User: I have a nanobody designed against a DfsB family protein from Alphaproteobacteria.

Target: MAATTRDELPATNLKEYRKLEALIADLSGEQATIKDDDDTSIKDVIGHRAHWIDLFLGRYEDGQAGKEVSFPAPGYKWNQLKAYNAALREAQAGLSWDEAREPLSANHARLVAFVTRHDDADLYGGPMQGASNDWTPGRWAQAAGPSHCRSAAKHIRQILKRRAR

Starting nanobody: QVQLQESGGGLVQAGGSLRLSCAASGRIESILLMGWYRQAPGKERELVATIIFDDFEMYADSVRGRFTIARDNAKNTVYLQMNSLNPEDTAVYYCNAFMVDPSGDSGRKYWGQGTQVTVSS

Backbone model:
């Protein structure tokens, strides 16, 4: 369930993060780095979610500073998201499992702080400043945090089931 | 085709600083990612730092807080500022670039020839 008010967002964010963290807490680096059929490891799933929290927070700061918000990145459009994500996987490929998972915890904490320090008007009063769509900052935060954690947990459970005999 | 050329390596005393540069040439318009790896004698090549565009920096734990990666997209050059060097930083440092076509269906890695960094005690 996606949060639609300021009061729901912190609880949903914590809930989905805790589910994901519990799922990966005891995985070894070997388990996390095995590539599956779509050339994706558990490490890749986790690194992707950590990065997209950072991306959201950076785009929010750009908009607040009066800069153009470029999504997913400067020089990229929505139809190039696949290429952006390929570059991200390559950038993260040399990280150990521990190095890749640490940013998720850190960026979750940054997202919690973001949601906590903003009121309903900030999060849901209107579109994110500088963005080209009508998504509110709260909707972006929901996508970057809880929604991504939920989909990551679902994906990781499927991977682990396939590996089980 | 992309070609990468490192410069700025050399001999430095422990506690010192060096700045490495890596210039890209050729078909450079599709380079999303540039980075630095290093290989010490008897060890595997390891990540030092990467940067997507000039925006998102990633560092290995062993260099975090001491090294800074920066990219000048106008010059298609990546830099590695190395501070507080210690003998364990002695290695050949390799620049790399990752090019992905706009469809995202394929990517190619390119490596430089390497530049030696030697940190004496």

How does it sit?

Model: It lies mainly along the target helix spanning A83 to Q92. Binder L32 and L33 in CDR1, I52 and M58 in CDR2, and F98 and V100 in CDR3 cover this alanine-rich surface, while binder K109 forms a salt bridge with target E90. On the flanks, binder F53 meets target A73 and Y76, and framework L47 meets target G94 and L95. All structures and binding effects here are computed and would need confirming by experiment.

User: What does F53M/F98L do?

Model: It is predicted to impair binding severely, so the starting design remains the reference. Binder F53 lay against target A73 and Y76, and binder F98 against target A87 and E90. With both rings replaced, the nanobody cannot be placed reliably. Lost aromatic packing may be responsible, but neither change can be blamed alone.

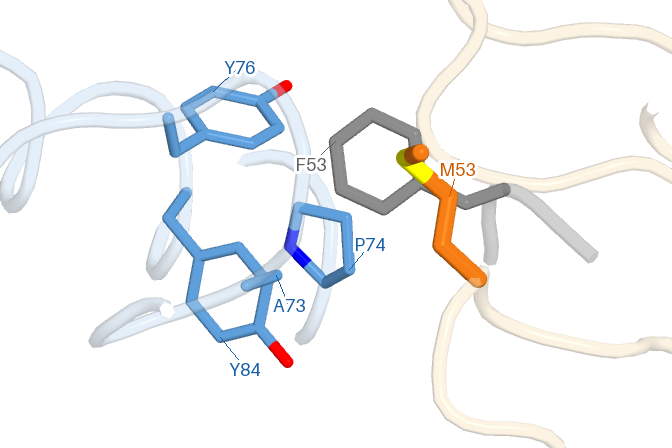
F53M is shown with target A73, P74, Y76 and Y84, with the old side chain gray, the new one orange and target residues blue. Dashes in these pictures mark polar contacts in a single prediction; some don't hold up in repeat predictions, and the text doesn't count them.

User: What about L33V?

Model: L33V is expected to enhance affinity greatly and becomes the reference. Leucine touched target E90 and A91, whereas valine sits on A87 and A91. Alanines barely protrude from a helix, so a shorter side chain may let CDR1 settle more comfortably against them.

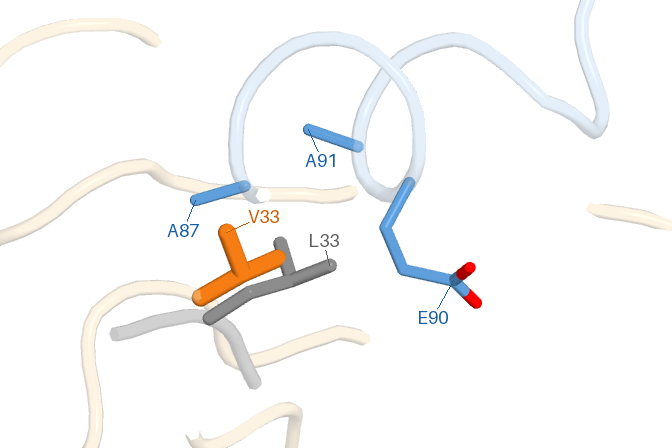
L33V is shown beside target A87, E90 and A91.

User: And adding F53L/M58V?

Model: This mutant is a better predicted binder, and both CDR2 changes carry forward. Binder L53 keeps target Y76 but gives up the ring's contacts with A73 and Y84. Binder V58 keeps target A91 and trades Q92 for L95, plausibly a better hydrophobic partner. The two contributions cannot be separated.

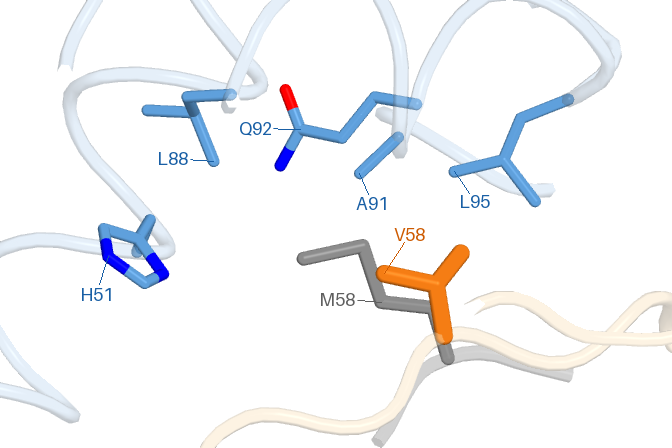
M58V is shown with target H51, L88, A91, Q92 and L95.

User: How does I52V fare?

Model: The modelled interface deteriorates sharply, and the reference keeps isoleucine. Binder I52 rested on target L88 and A91, but the mutant docks differently, with valine against target A109 and V112. Such a response to losing one carbon suggests that reach at this position helps hold the original placement.

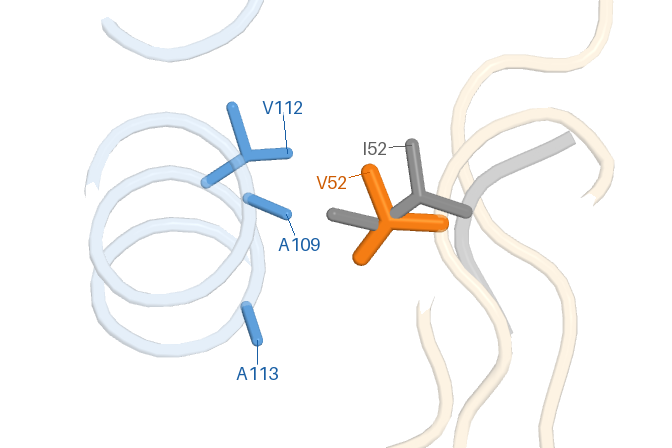
I52V is shown near target A109, V112 and A113, with the old binder laid onto the new pose.

User: What happens with I52M?

Model: It is predicted to improve binding and joins the reference. Methionine retains target L88 and A91 and adds Y84 and A87, probably because its long, flexible chain can follow the helix. Binder V33 also gains target E90, and binder D54 gains target A73 and P74. These gains apparently outweigh losing binder D55's salt bridge to target R59 and binder F56's contacts with target L55 and R59.

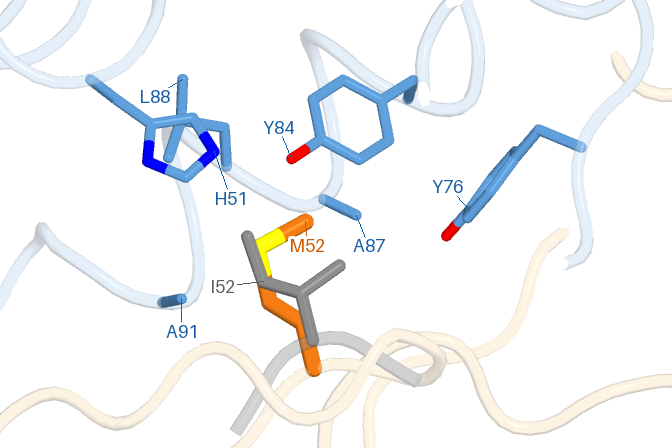
I52M is shown among target H51, Y76, Y84, A87, L88 and A91.

User: What about D54Y on the binder?

Model: D54Y is predicted to destabilize the complex strongly and is dropped. Aspartate touched target A73 and P74 and hydrogen-bonded to Y84. Tyrosine keeps P74 but reaches target L55, G58 and D62, hydrogen-bonding to the last. The nanobody shifts: its CDR1 gains contacts with target Y76 and Y84, but its V33 leaves target A87 and E90, and its T50 loses a hydrogen bond to the target A91 backbone. The bulky ring seems to make new contacts at the expense of more useful ones.

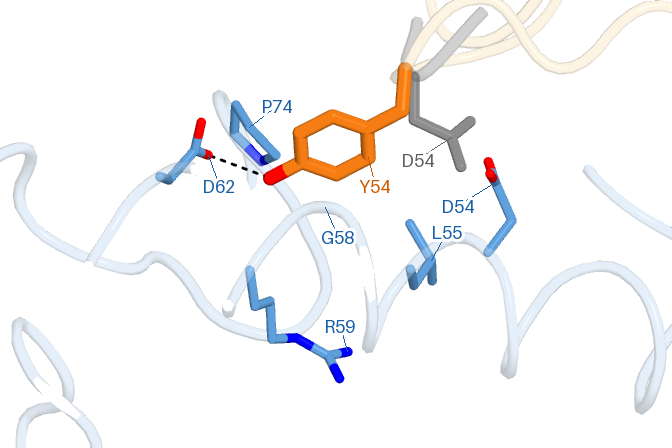
Binder D54Y is shown with target L55, G58, D62 and P74, with the old binder laid onto the new pose.

User: And V58E?

Model: This is a much poorer predicted binder, so valine stays. Where valine nestled against target A91 and L95, glutamate only grazes them and Q92, and binder F56 loses target L88. A carboxylate is probably costly to strip of water beside this nonpolar patch.

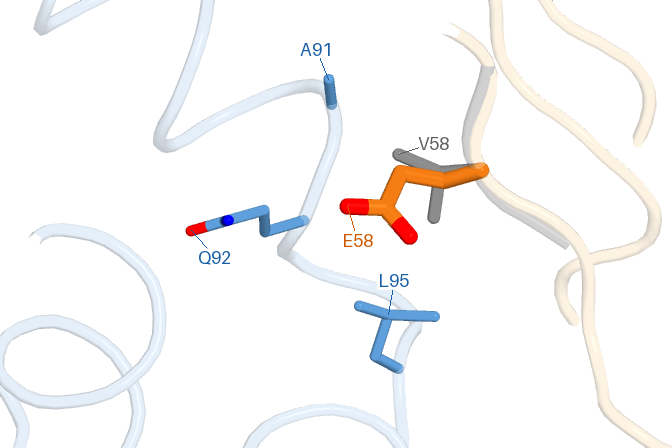
V58E is shown beside target A91, Q92 and L95.

User: What does Y59T do?

Model: Predicted binding is essentially unchanged, and the reference stands. Both side chains at this CDR2 position merely brush target L95. Elsewhere, binder V58 picks up target Q92 while binder V33 loses target E90.

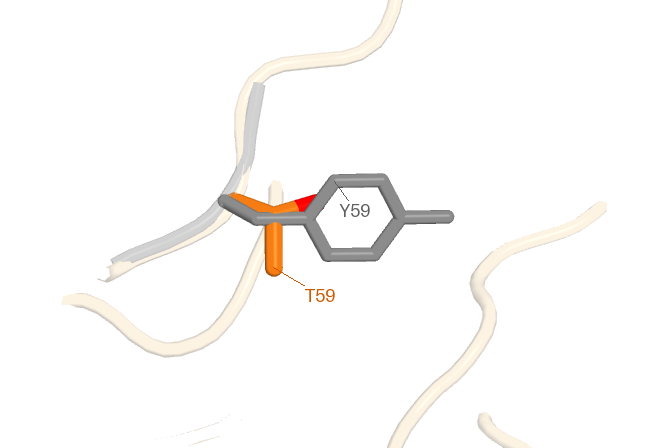
Y59T is shown with no target residue close enough to draw.

User: And Y59H?

Model: Expected affinity stays about level, so tyrosine is retained. Histidine also just skims target L95, suggesting that either ring is too peripheral to contribute much.

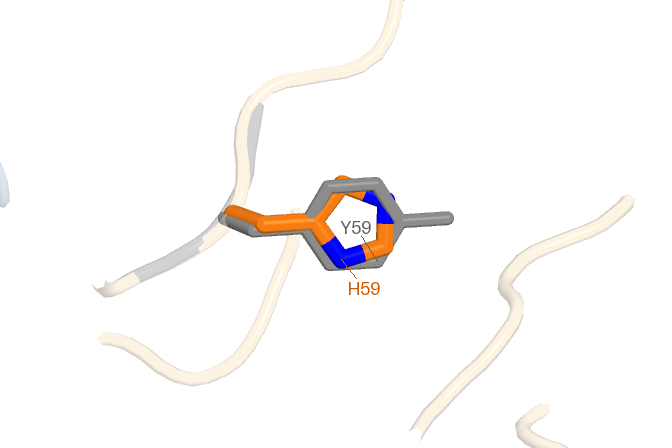
Y59H is shown without target residues, as none lies near enough.

User: How about V33M?

Model: V33M is expected to reduce affinity and is not kept. Methionine touches the same target A87, E90 and A91 as valine, but its neighbours' contacts change. Binder L32, M52 and L53 gain interactions with target Y76, while binder L47 loses target L95, and target A91 loses both its contact with binder M52 and its hydrogen bond from binder T50. As with leucine, extra length here may hinder seating on the helix.

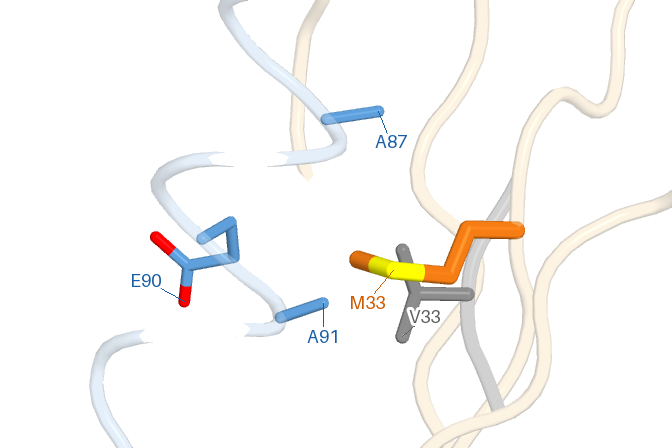
V33M is shown against target A87, E90 and A91.

User: What is the effect of K109Y?

Model: The modelled interface deteriorates, so lysine remains. Tyrosine still touches target E90 and hydrogen-bonds to it, but the salt bridge disappears, as does binder V33's contact with that glutamate. A neutral hydroxyl appears to be an incomplete substitute for a positive charge.

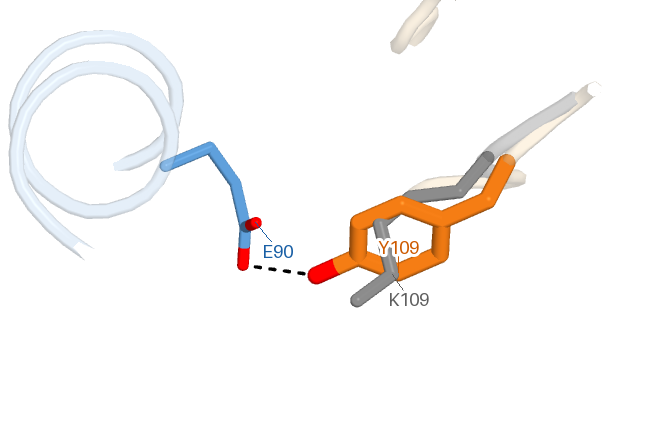
K109Y is shown with target E90.

User: What about F56H?

Model: It is a comparable predicted binder, leaving the reference as it is. Phenylalanine in CDR2 leaned on target H51 and L88. Histidine keeps H51 and adds a hydrogen bond to it, which may offset losing L88.

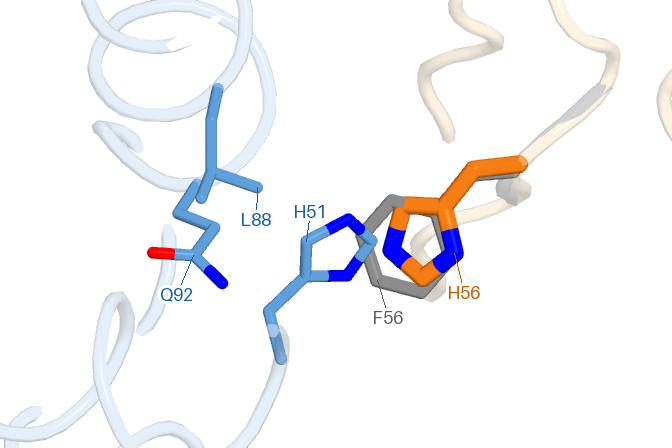
F56H is shown near target H51, L88 and Q92.

User: How does Y59R compare?

Model: No appreciable effect on binding is predicted, and it is not adopted. Arginine, like tyrosine, hardly reaches target L95. As with threonine, binder V58 gains target Q92 and binder V33 loses target E90. Even a positive charge seems tolerated here.

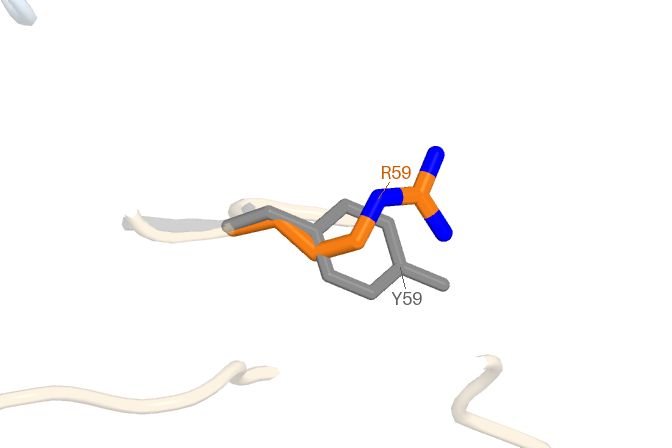
Y59R is shown with no target residue in drawing range.

User: And L32F?

Model: The modelled interface holds about steady, and the reference keeps leucine. Either residue covers target Y76, A83 and A87, so the ring finds no new partner. Binder D54 gains target Y76, binder V100 gains target A83, and binder V33 loses target E90, with no evident net benefit.

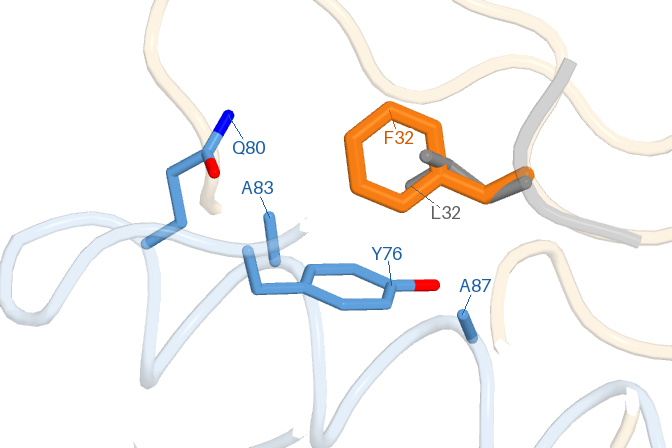
L32F is shown with target Y76, Q80, A83 and A87.

User: What happens with M52A?

Model: M52A is expected to reduce affinity drastically and is discarded. Methionine spanned target Y84, A87, L88 and A91, while alanine makes no consistent contact. Binder F56 comes to touch target A91 as binder T50 stops resting on it. The methyl group likely leaves unfilled space at the heart of the interface.

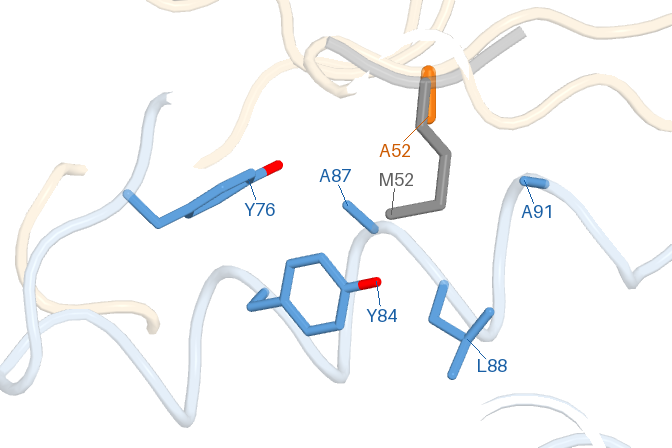
M52A is shown among target Y76, Y84, A87, L88 and A91.

User: And M52W?

Model: It is predicted to destabilize the complex severely, so methionine stays. No dependable placement emerges to compare with methionine's fit on target Y84, A87, L88 and A91. The rigid indole may be too large, though there are no contacts to confirm that.

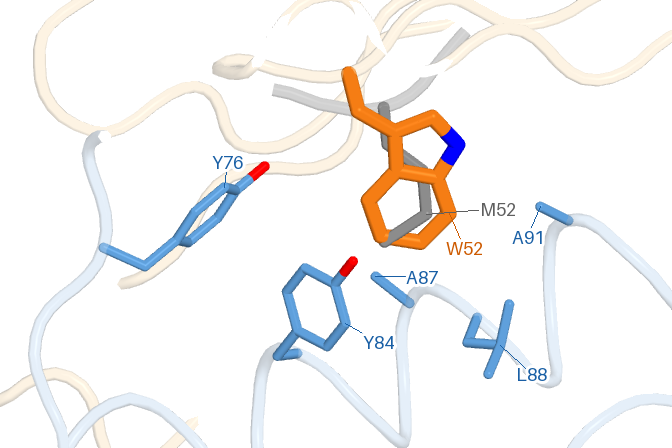
M52W is shown with target Y76, Y84, A87, L88 and A91.

User: Which design comes out best overall?

Model: The one carrying L33V/I52M/F53L/M58V. It is a far better predicted binder than the start, with a confidently modelled interface.

Final nanobody: QVQLQESGGGLVQAGGSLRLSCAASGRIESILVMGWYRQAPGKERELVATIMLDDFEVYADSVRGRFTIARDNAKNTVYLQMNSLNPEDTAVYYCNAFMVDPSGDSGRKYWGQGTQVTVSS

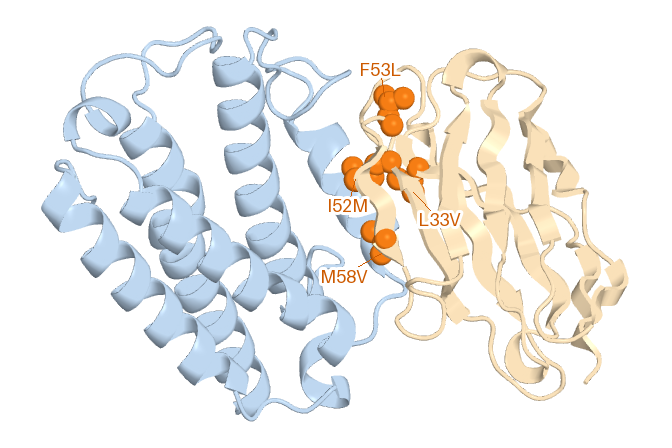
The whole final complex is shown with the target pale blue, the binder pale orange and the side chains that differ from the start as orange spheres.

User: What does this target want from a binder?

Model: The predictions favor closely sized hydrophobic side chains against target Y84, A87, L88 and A91, especially a compact valine at binder position 33 and a long, flexible methionine at 52. Binder L53 and V58, favored as a pair, extend the nonpolar contact to target Y76 and L95, while binder L32 and F98 also cover the helix. Polar support comes from binder T50 bonding to the target A91 backbone, binder D54 bonding to target Y84, and binder K109 pairing with target E90.

On the binder, position 59 tolerates varied residues, 32 accepts phenylalanine and 56 accepts histidine, all without predicted gain. The predictions argue against longer side chains at 33, small or very bulky ones at 52, tyrosine at 54, glutamate at 58, trading the charge at 109 for tyrosine, and the F53M/F98L combination.